# Fitting an antibody to a helical surface of RpoN

How does an antibody grip a surface where oily side chains sit among charged ones? Nonpolar groups favor being covered, but a buried charge needs partners to replace the water it loses. This is the problem posed by a mostly helical site on the RNA polymerase sigma-54 factor RpoN from Bacillales.

Target sequence: MDDFHCVEAALAGDDGALKTLHDRYVDHIFQYAYMSANNYHDAEEITQDVFLKMARALHTFRGDSSFKTWLFKISRHCVIDYYKKK

Starting antibody Fv: VH: EVQLVESGGGLVQPGGSLRLSCAASGFSVSSYRIHWVRQAPGKGLEWVAYINLMYRLISYADSVKGRFTISADTSKNTAYLQMNSLRAEDTAVYYCARTGPGEGGAFAYWGQGTLVTVSS VL: DIQMTQSPSSLSASVGDRVTITCRASQSISNYLAWYQQKPGKAPKLLIYSASSLQSGVPSRFSGSRSGTDFTLTISSLQPEDFATYYCQQVDLPSLRATFGQGTKVEIK

The two are predicted to dock like this:
Amino acid sequence: MDDFHCVEAALAGDDGALKTLHDRYVDHIFQYAYMSANNYHDAEEITQDVFLKMARALHTFRGDSSFKTWLFKISRHCVIDYYKKK
Amino acid sequence: EVQLVESGGGLVQPGGSLRLSCAASGFSVSSYRIHWVRQAPGKGLEWVAYINLMYRLISYADSVKGRFTISADTSKNTAYLQMNSLRAEDTAVYYCARTGPGEGGAFAYWGQGTLVTVSS
Amino acid sequence: DIQMTQSPSSLSASVGDRVTITCRASQSISNYLAWYQQKPGKAPKLLIYSASSLQSGVPSRFSGSRSGTDFTLTISSLQPEDFATYYCQQVDLPSLRATFGQGTKVEIK
């Protein structure tokens, strides 16, 4: 099932589809967070924040870009927020 | 086997409070969205609220916003509906329900319901 | 908000009849619509999900279809155990709220 169909199902309340999106990207997001924060526990916190924001903002995904690109925009914002709080 | 059991219903005066419980077995309440759906005597089904603990997603029907609070406790594997400022129109059988994976957000599992009566 | 208008509100039918119940959305929606059966004193039972997919353990005489904003539940040959109230249900994607139709009571003629 591609990302676009997973998003549609997740928006309809299928939490299995939401979990599929999470599991598909969590390692990529963690690698990005770790390269940015250079701290394992901070990278875990950033990664968790990314997926919390993903779930809350999922209804805003329009398909104008790939889901991966959209998710990484959220990830950049989470990293910026991490540094602002330091 | 997936089971949901509601409890905590009863008779309460207008303006009063009740807390409903939805005890789950056969799955973790953190893994699936838990819904509350109510049905007034002789009336249709009305969705009330849901919670997804993993992503901290909570939503309420407009008719209950500000008065009802949904929560869950993973250590007891139970979801809760705290109902405050109760009104006569809140009188209903309250069901908890769970969605299943791959079923498009449909409610595959239901409890048997608990009756709440709001009356002077 | 998406409103689900279910029709008819009630119908009378005999065993063996073909029964059709319609649920109309007030605006274009996704294919994520469900149908439920409810008997007096019991919780609803899921029959159909995603407009046309039959839930496990549900008899094949039940079917669902979609045409535009109209969703249809069909019982091809009504059985005695099918006398019940039927509800459609949709998720309003902008608000993430579930919405039920008003219900259709199927009674013995």

Binder residues carry H: for the heavy chain or L: for the light chain, and residues without a prefix belong to the target. Numbering runs sequentially along each chain and follows no antibody scheme. Every structure and outcome here comes from computation, with nothing measured at the bench.

## 1. H:Y55V

How does H:Y55V change binding to the target?

Prediction: It is expected to erode binding severely compared with the starting design.

In CDR-H2, H:Y55 rests against L18, H22, F51 and A55 and hydrogen bonds to H22. With valine, the complex has no reliable modelled arrangement. A short, branched side chain probably cannot replace either the broad ring or its hydroxyl. Tyrosine stays.

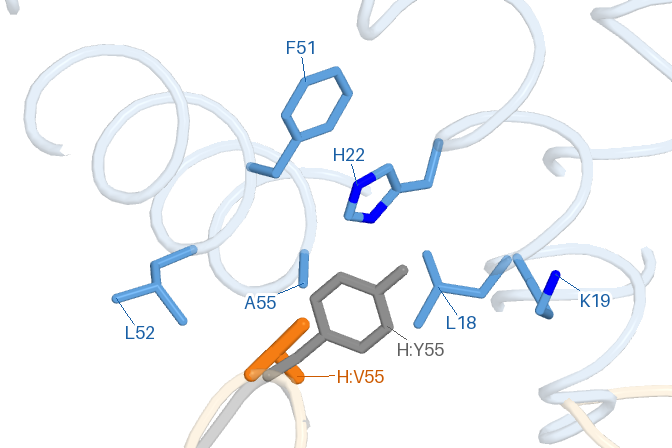
H:Y55V is laid onto the earlier design's pose, with the old side chain gray, the new one orange, and target residues including L18, H22, F51 and A55 blue. The close-ups each come from a single predicted structure, whose polar contacts are dashed; the discussion ignores those that don't recur across predictions.

## 2. L:P94R

Should we expect L:P94R to boost binding?

Prediction: Yes, a boost over the starting design is predicted.

L:P94, in CDR-L3, has no consistent contact with the target. Arginine reaches R62, and nearby L:L96 gains contact with H59. Two positive charges now sit close together, but arginines can lie against one another, and the added contact may outweigh the repulsion. This variant becomes the best design so far.

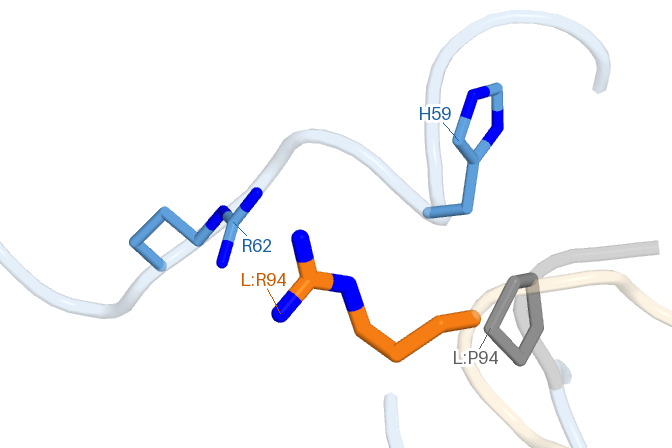
L:P94R is shown with target residues H59 and R62.

## 3. L:R94L

Compared with the best design so far, does the L:R94L variant bind better?

Prediction: No, computed binding declines sharply.

Leucine removes the like-charge pairing with R62, along with the arginine that lies against it. The variant cannot be placed on the target with confidence, so its contacts are unknown. Leucine may be too short or too purely nonpolar for this polar part of the site. L:R94 is kept.

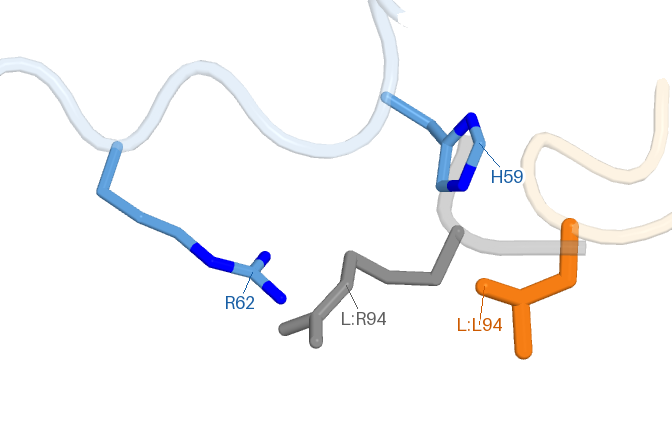
L:R94L appears beside target residues H59 and R62.

## 4. H:Y55K

Is this binder improved by H:Y55K?

Prediction: It appears not; modelled binding worsens greatly.

Again, giving up tyrosine's contacts with L18, H22, F51 and A55 leaves no trustworthy pose. Lysine has more reach than valine, but it brings a charge to a largely nonpolar patch. Together, the two variants suggest that the patch favors a broad, uncharged ring, and H:Y55 remains.

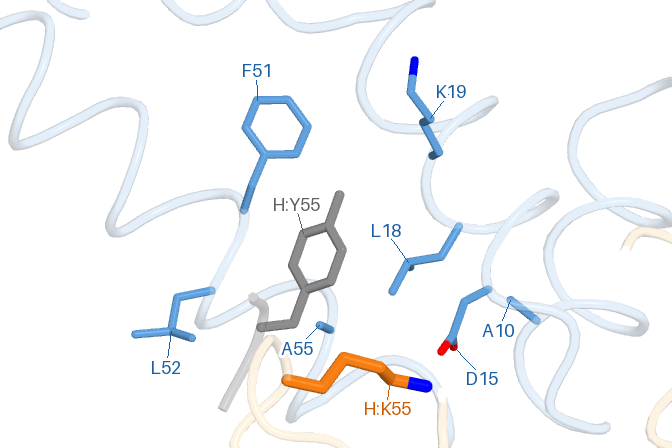
H:Y55K is shown among target residues including L18, K19, F51 and A55.

## 5. H:R33S

Before H:R33S goes on the order sheet, does it hurt binding?

Prediction: No, it is actually predicted to help.

H:R33, in CDR-H1, forms a salt bridge and a backbone hydrogen bond with D15. Serine keeps the backbone bond and replaces the salt bridge with a side-chain hydrogen bond. H:T99 now also bonds to D15, while L:L96 loses contact with H59.

A small hydroxyl side chain may let several donors gather around the carboxylate, serving it better than one bulky opposite charge. The change is carried forward.

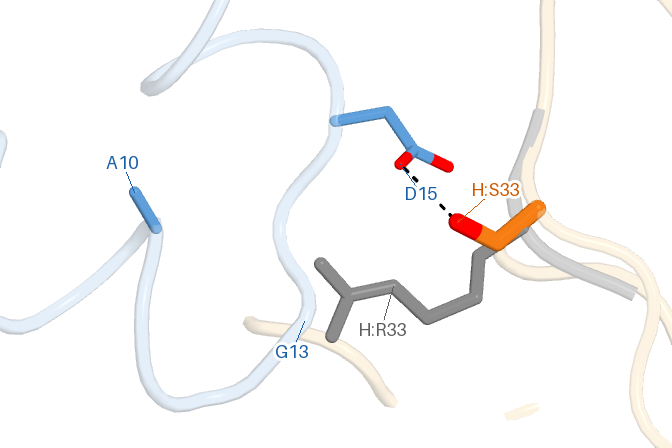
H:R33S is drawn with target residues A10, G13 and D15.

## 6. L:L93R

If L:L93R is made, does binding suffer?

Prediction: No, binding is expected to improve.

L:L93, in CDR-L3, lies against L11 and A12. Arginine gives up A12 but keeps L11 and adds a salt bridge with E8. Its hydrocarbon stem probably does part of leucine's job while its charged tip reaches the acid. L:R93 joins the best design so far.

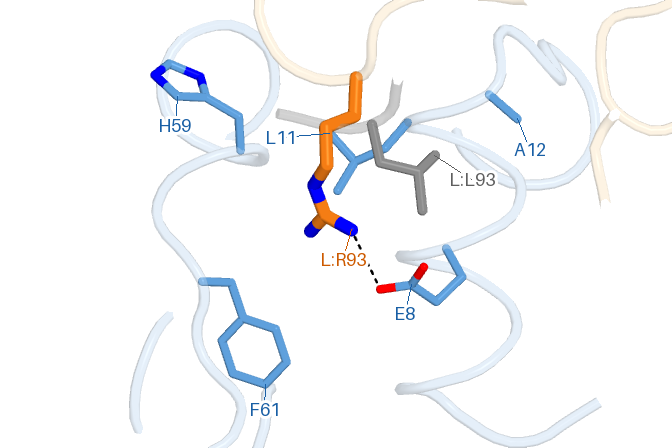
L:L93R is shown with target residues including E8, L11 and A12.

## 7. L:L96T

What does L:L96T do to binding?

Prediction: It weakens the computed binding.

L:L96 also meets L11 from CDR-L3, whereas threonine makes no lasting contact with the target. Being shorter and more polar, it probably leaves part of that nonpolar side chain uncovered. Leucine is retained.

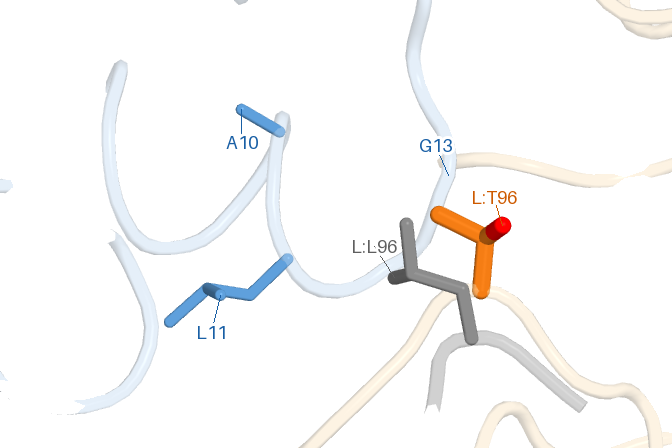
L:L96T appears with target residues A10, L11 and G13.

## 8. H:G104I

Should we expect stronger binding from H:G104I?

Prediction: No, expect a steep decline.

H:G104, in CDR-H3, only grazes A12 and D14. Isoleucine presses against A9, A12 and D14, but D15 loses both its contact with H:Y32 and its hydrogen bond from H:T99. The added bulk seems to gain local contact at the cost of the fit around D15. Glycine stays.

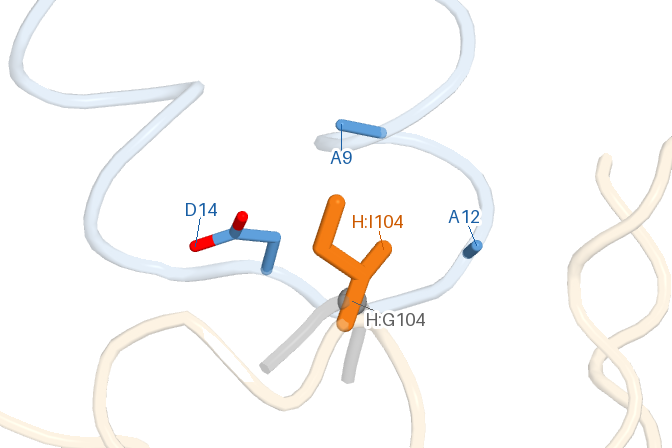
H:G104I is shown with target residues A9, A12 and D14.

## 9. L:D92G

Does the L:D92G variant bind better than the best design so far?

Prediction: No, predicted binding falls a long way.

L:D92 only brushes L11, and glycine only brushes A12, so direct contact explains little. Its CDR-L3 neighbors rearrange, however. L:R93 loses L11, while L:R94 gains a salt bridge with E8, hydrogen bonds to the F61 backbone and comes near the like charge of R62. Aspartate may help hold the loop in a shape that flexible glycine cannot maintain. The change is dropped.

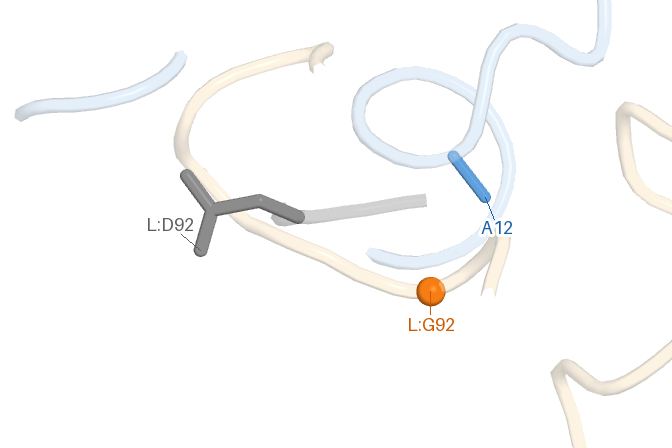
L:D92G is shown near target residue A12, with the old binder laid onto the new pose.

## 10. H:S33G

Does H:S33G improve this binder?

Prediction: It seems not; modelled binding worsens.

Glycine keeps the backbone hydrogen bond to D15, but the bonds from serine's hydroxyl and from H:T99 disappear. So do the L:R93 salt bridge with E8 and the L:L96 contact with L11. H:Y50 now touches and hydrogen bonds to D15, and H:Y32 meets G16, apparently without making up the loss.

Serine's advantage thus seems to involve its hydroxyl as well as its small size. H:S33 is kept.

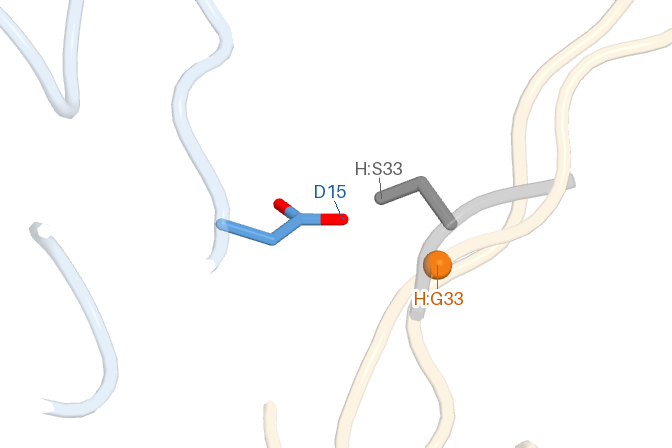
H:S33G is drawn beside target residue D15.

## 11. H:G100R

Before we order H:G100R, is it likely to harm binding?

Prediction: No, the computed effect is a gain.

Glycine and arginine alike make only glancing contact with D14 from this CDR-H3 position. The differences lie further along the loop, where H:P101 settles against G16 and the backbones of H:G102 and H:E103 gain hydrogen bonds to D14. Meanwhile, E8 loses its contact with L:Y32 and its salt bridge with L:R93.

Replacing a flexible glycine may favor a loop shape that presents its backbone to D14. The change is carried forward.

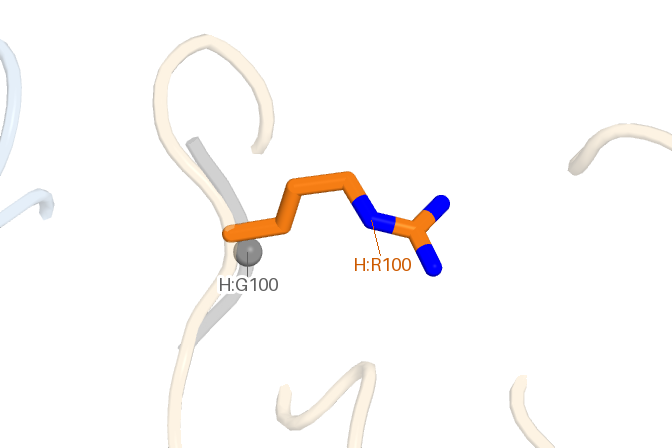
H:G100R is shown with no target residue close enough to be drawn.

## 12. H:G104K

Would binding suffer with H:G104K?

Prediction: Yes, it is expected to suffer badly.

In the best design so far, H:G104 makes a backbone hydrogen bond to D14, and lysine keeps it. Other backbone hydrogen bonds are lost: H:E103 to D14, H:G105 to A12, and H:R56 to the target's R56. In exchange, L:Y32 touches E8 and bonds to the A9 backbone, and L:R93 regains its salt bridge with E8.

As with isoleucine, a side chain here appears to disturb the heavy chain's fit. The change is set aside.

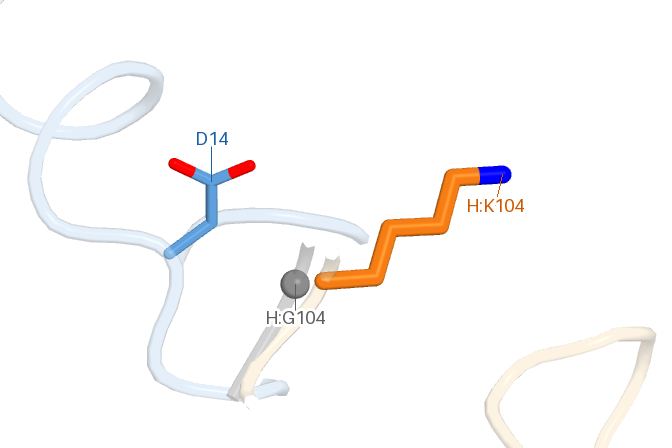
H:G104K appears with target residue D14.

## 13. L:R94Y

How does L:R94Y affect binding?

Prediction: It leaves predicted binding about where it is.

At this stage L:R94 lies against H59, and tyrosine does the same. Both offer a long reach, a flat group and a polar end, which may be what proline and leucine lack. A positive charge does not appear essential. With no clear gain, arginine stays.

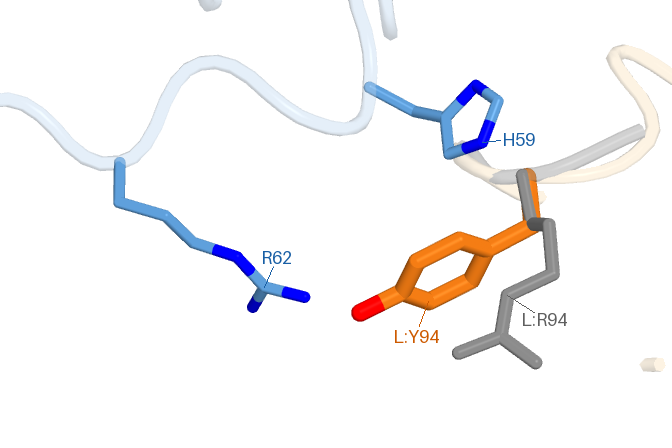
L:R94Y is shown with target residues H59 and R62.

## 14. H:G105L

Is H:G105L likely to boost binding?

Prediction: No, expect a large drop.

The backbone of H:G105, in CDR-H3, hydrogen bonds to the backbone of A12, and leucine preserves that bond. L:R93 regains its salt bridge with E8 and moves away from the like charge of R62. However, H:T99 loses its bond to D15, and H:P101 leaves G16. The loop probably cannot house leucine while staying seated on the target, so H:G105 remains.

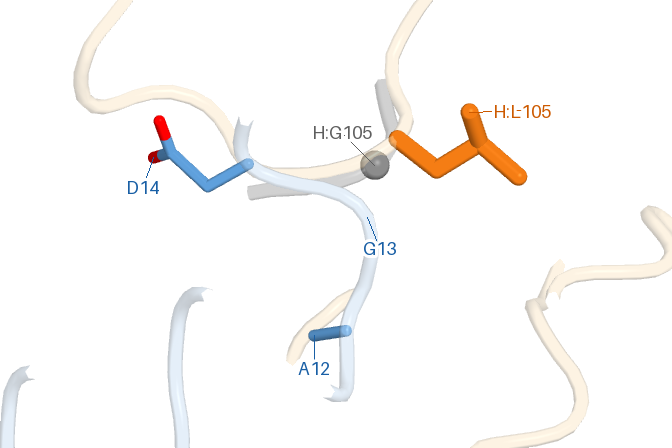
H:G105L is drawn with target residues A12, G13 and D14.

## 15. H:G104N

Set against the best design so far, does H:G104N improve binding?

Prediction: No, modelled binding declines steeply.

Asparagine loses glycine's backbone hydrogen bond to D14 and merely skims A9, A12 and D14. H:E103 also loses its bond to D14. L:Y32 trades A9 for E8, and L:R93 pairs with E8 and leaves R62.

Nonpolar, charged and neutral polar replacements all fare poorly here, suggesting that the loop depends on glycine's small size or its unusual backbone angles. Glycine is kept.

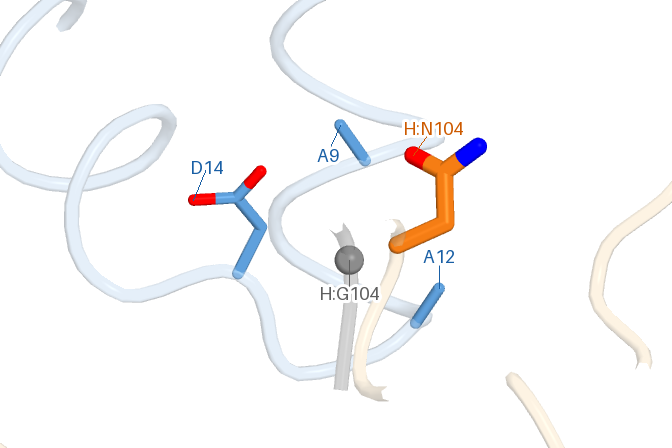
H:G104N is shown with target residues A9, A12 and D14.

## What this target wants from a binder

The best design overall combines H:R33S, H:G100R, L:L93R and L:P94R. It is predicted to bind far better than the starting design, and its interface is modelled with confidence.

Final sequence: VH: EVQLVESGGGLVQPGGSLRLSCAASGFSVSSYSIHWVRQAPGKGLEWVAYINLMYRLISYADSVKGRFTISADTSKNTAYLQMNSLRAEDTAVYYCARTRPGEGGAFAYWGQGTLVTVSS VL: DIQMTQSPSSLSASVGDRVTITCRASQSISNYLAWYQQKPGKAPKLLIYSASSLQSGVPSRFSGSRSGTDFTLTISSLQPEDFATYYCQQVDRRSLRATFGQGTKVEIK

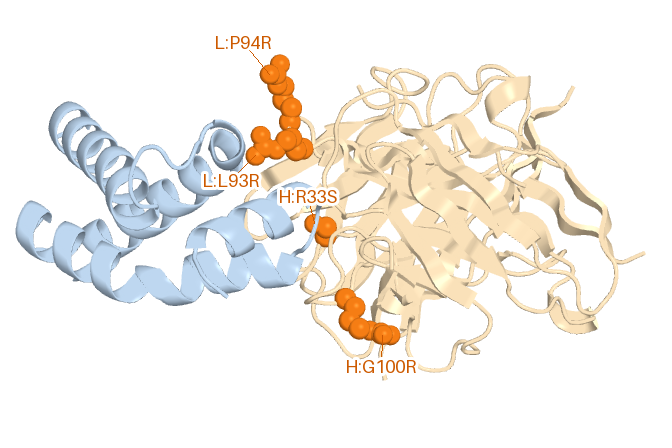
The whole final complex is shown with the target pale blue, the binder pale orange and the side chains that differ from the start as orange spheres.

Around the acidic pair D14 and D15, the predictions favor neutral hydrogen bond donors: the small hydroxyl residues H:S33 and H:T99 for D15, and the backbone from H:G102 to H:G104 for D14. They favor glycine at H:104 and H:105, while arginine at H:100 seems to help indirectly.

On the nonpolar surfaces, they favor the ring of H:Y55 against L18, H22, F51 and A55, and leucine at L:96 against L11. Arginine suits L:93, where it also covers L11, although its salt bridge with E8 is absent from the final model. Arginine or tyrosine serves at L:94 beside H59, and L:D92 is worth keeping despite its scant contact.

The predictions argue against replacing the ring at H:55, removing the hydroxyl at H:33, placing leucine at L:94 or threonine at L:96, and adding side chains at H:104 or H:105. They also disfavor changes that gain a contact elsewhere while giving up hydrogen bonds to D14 or D15.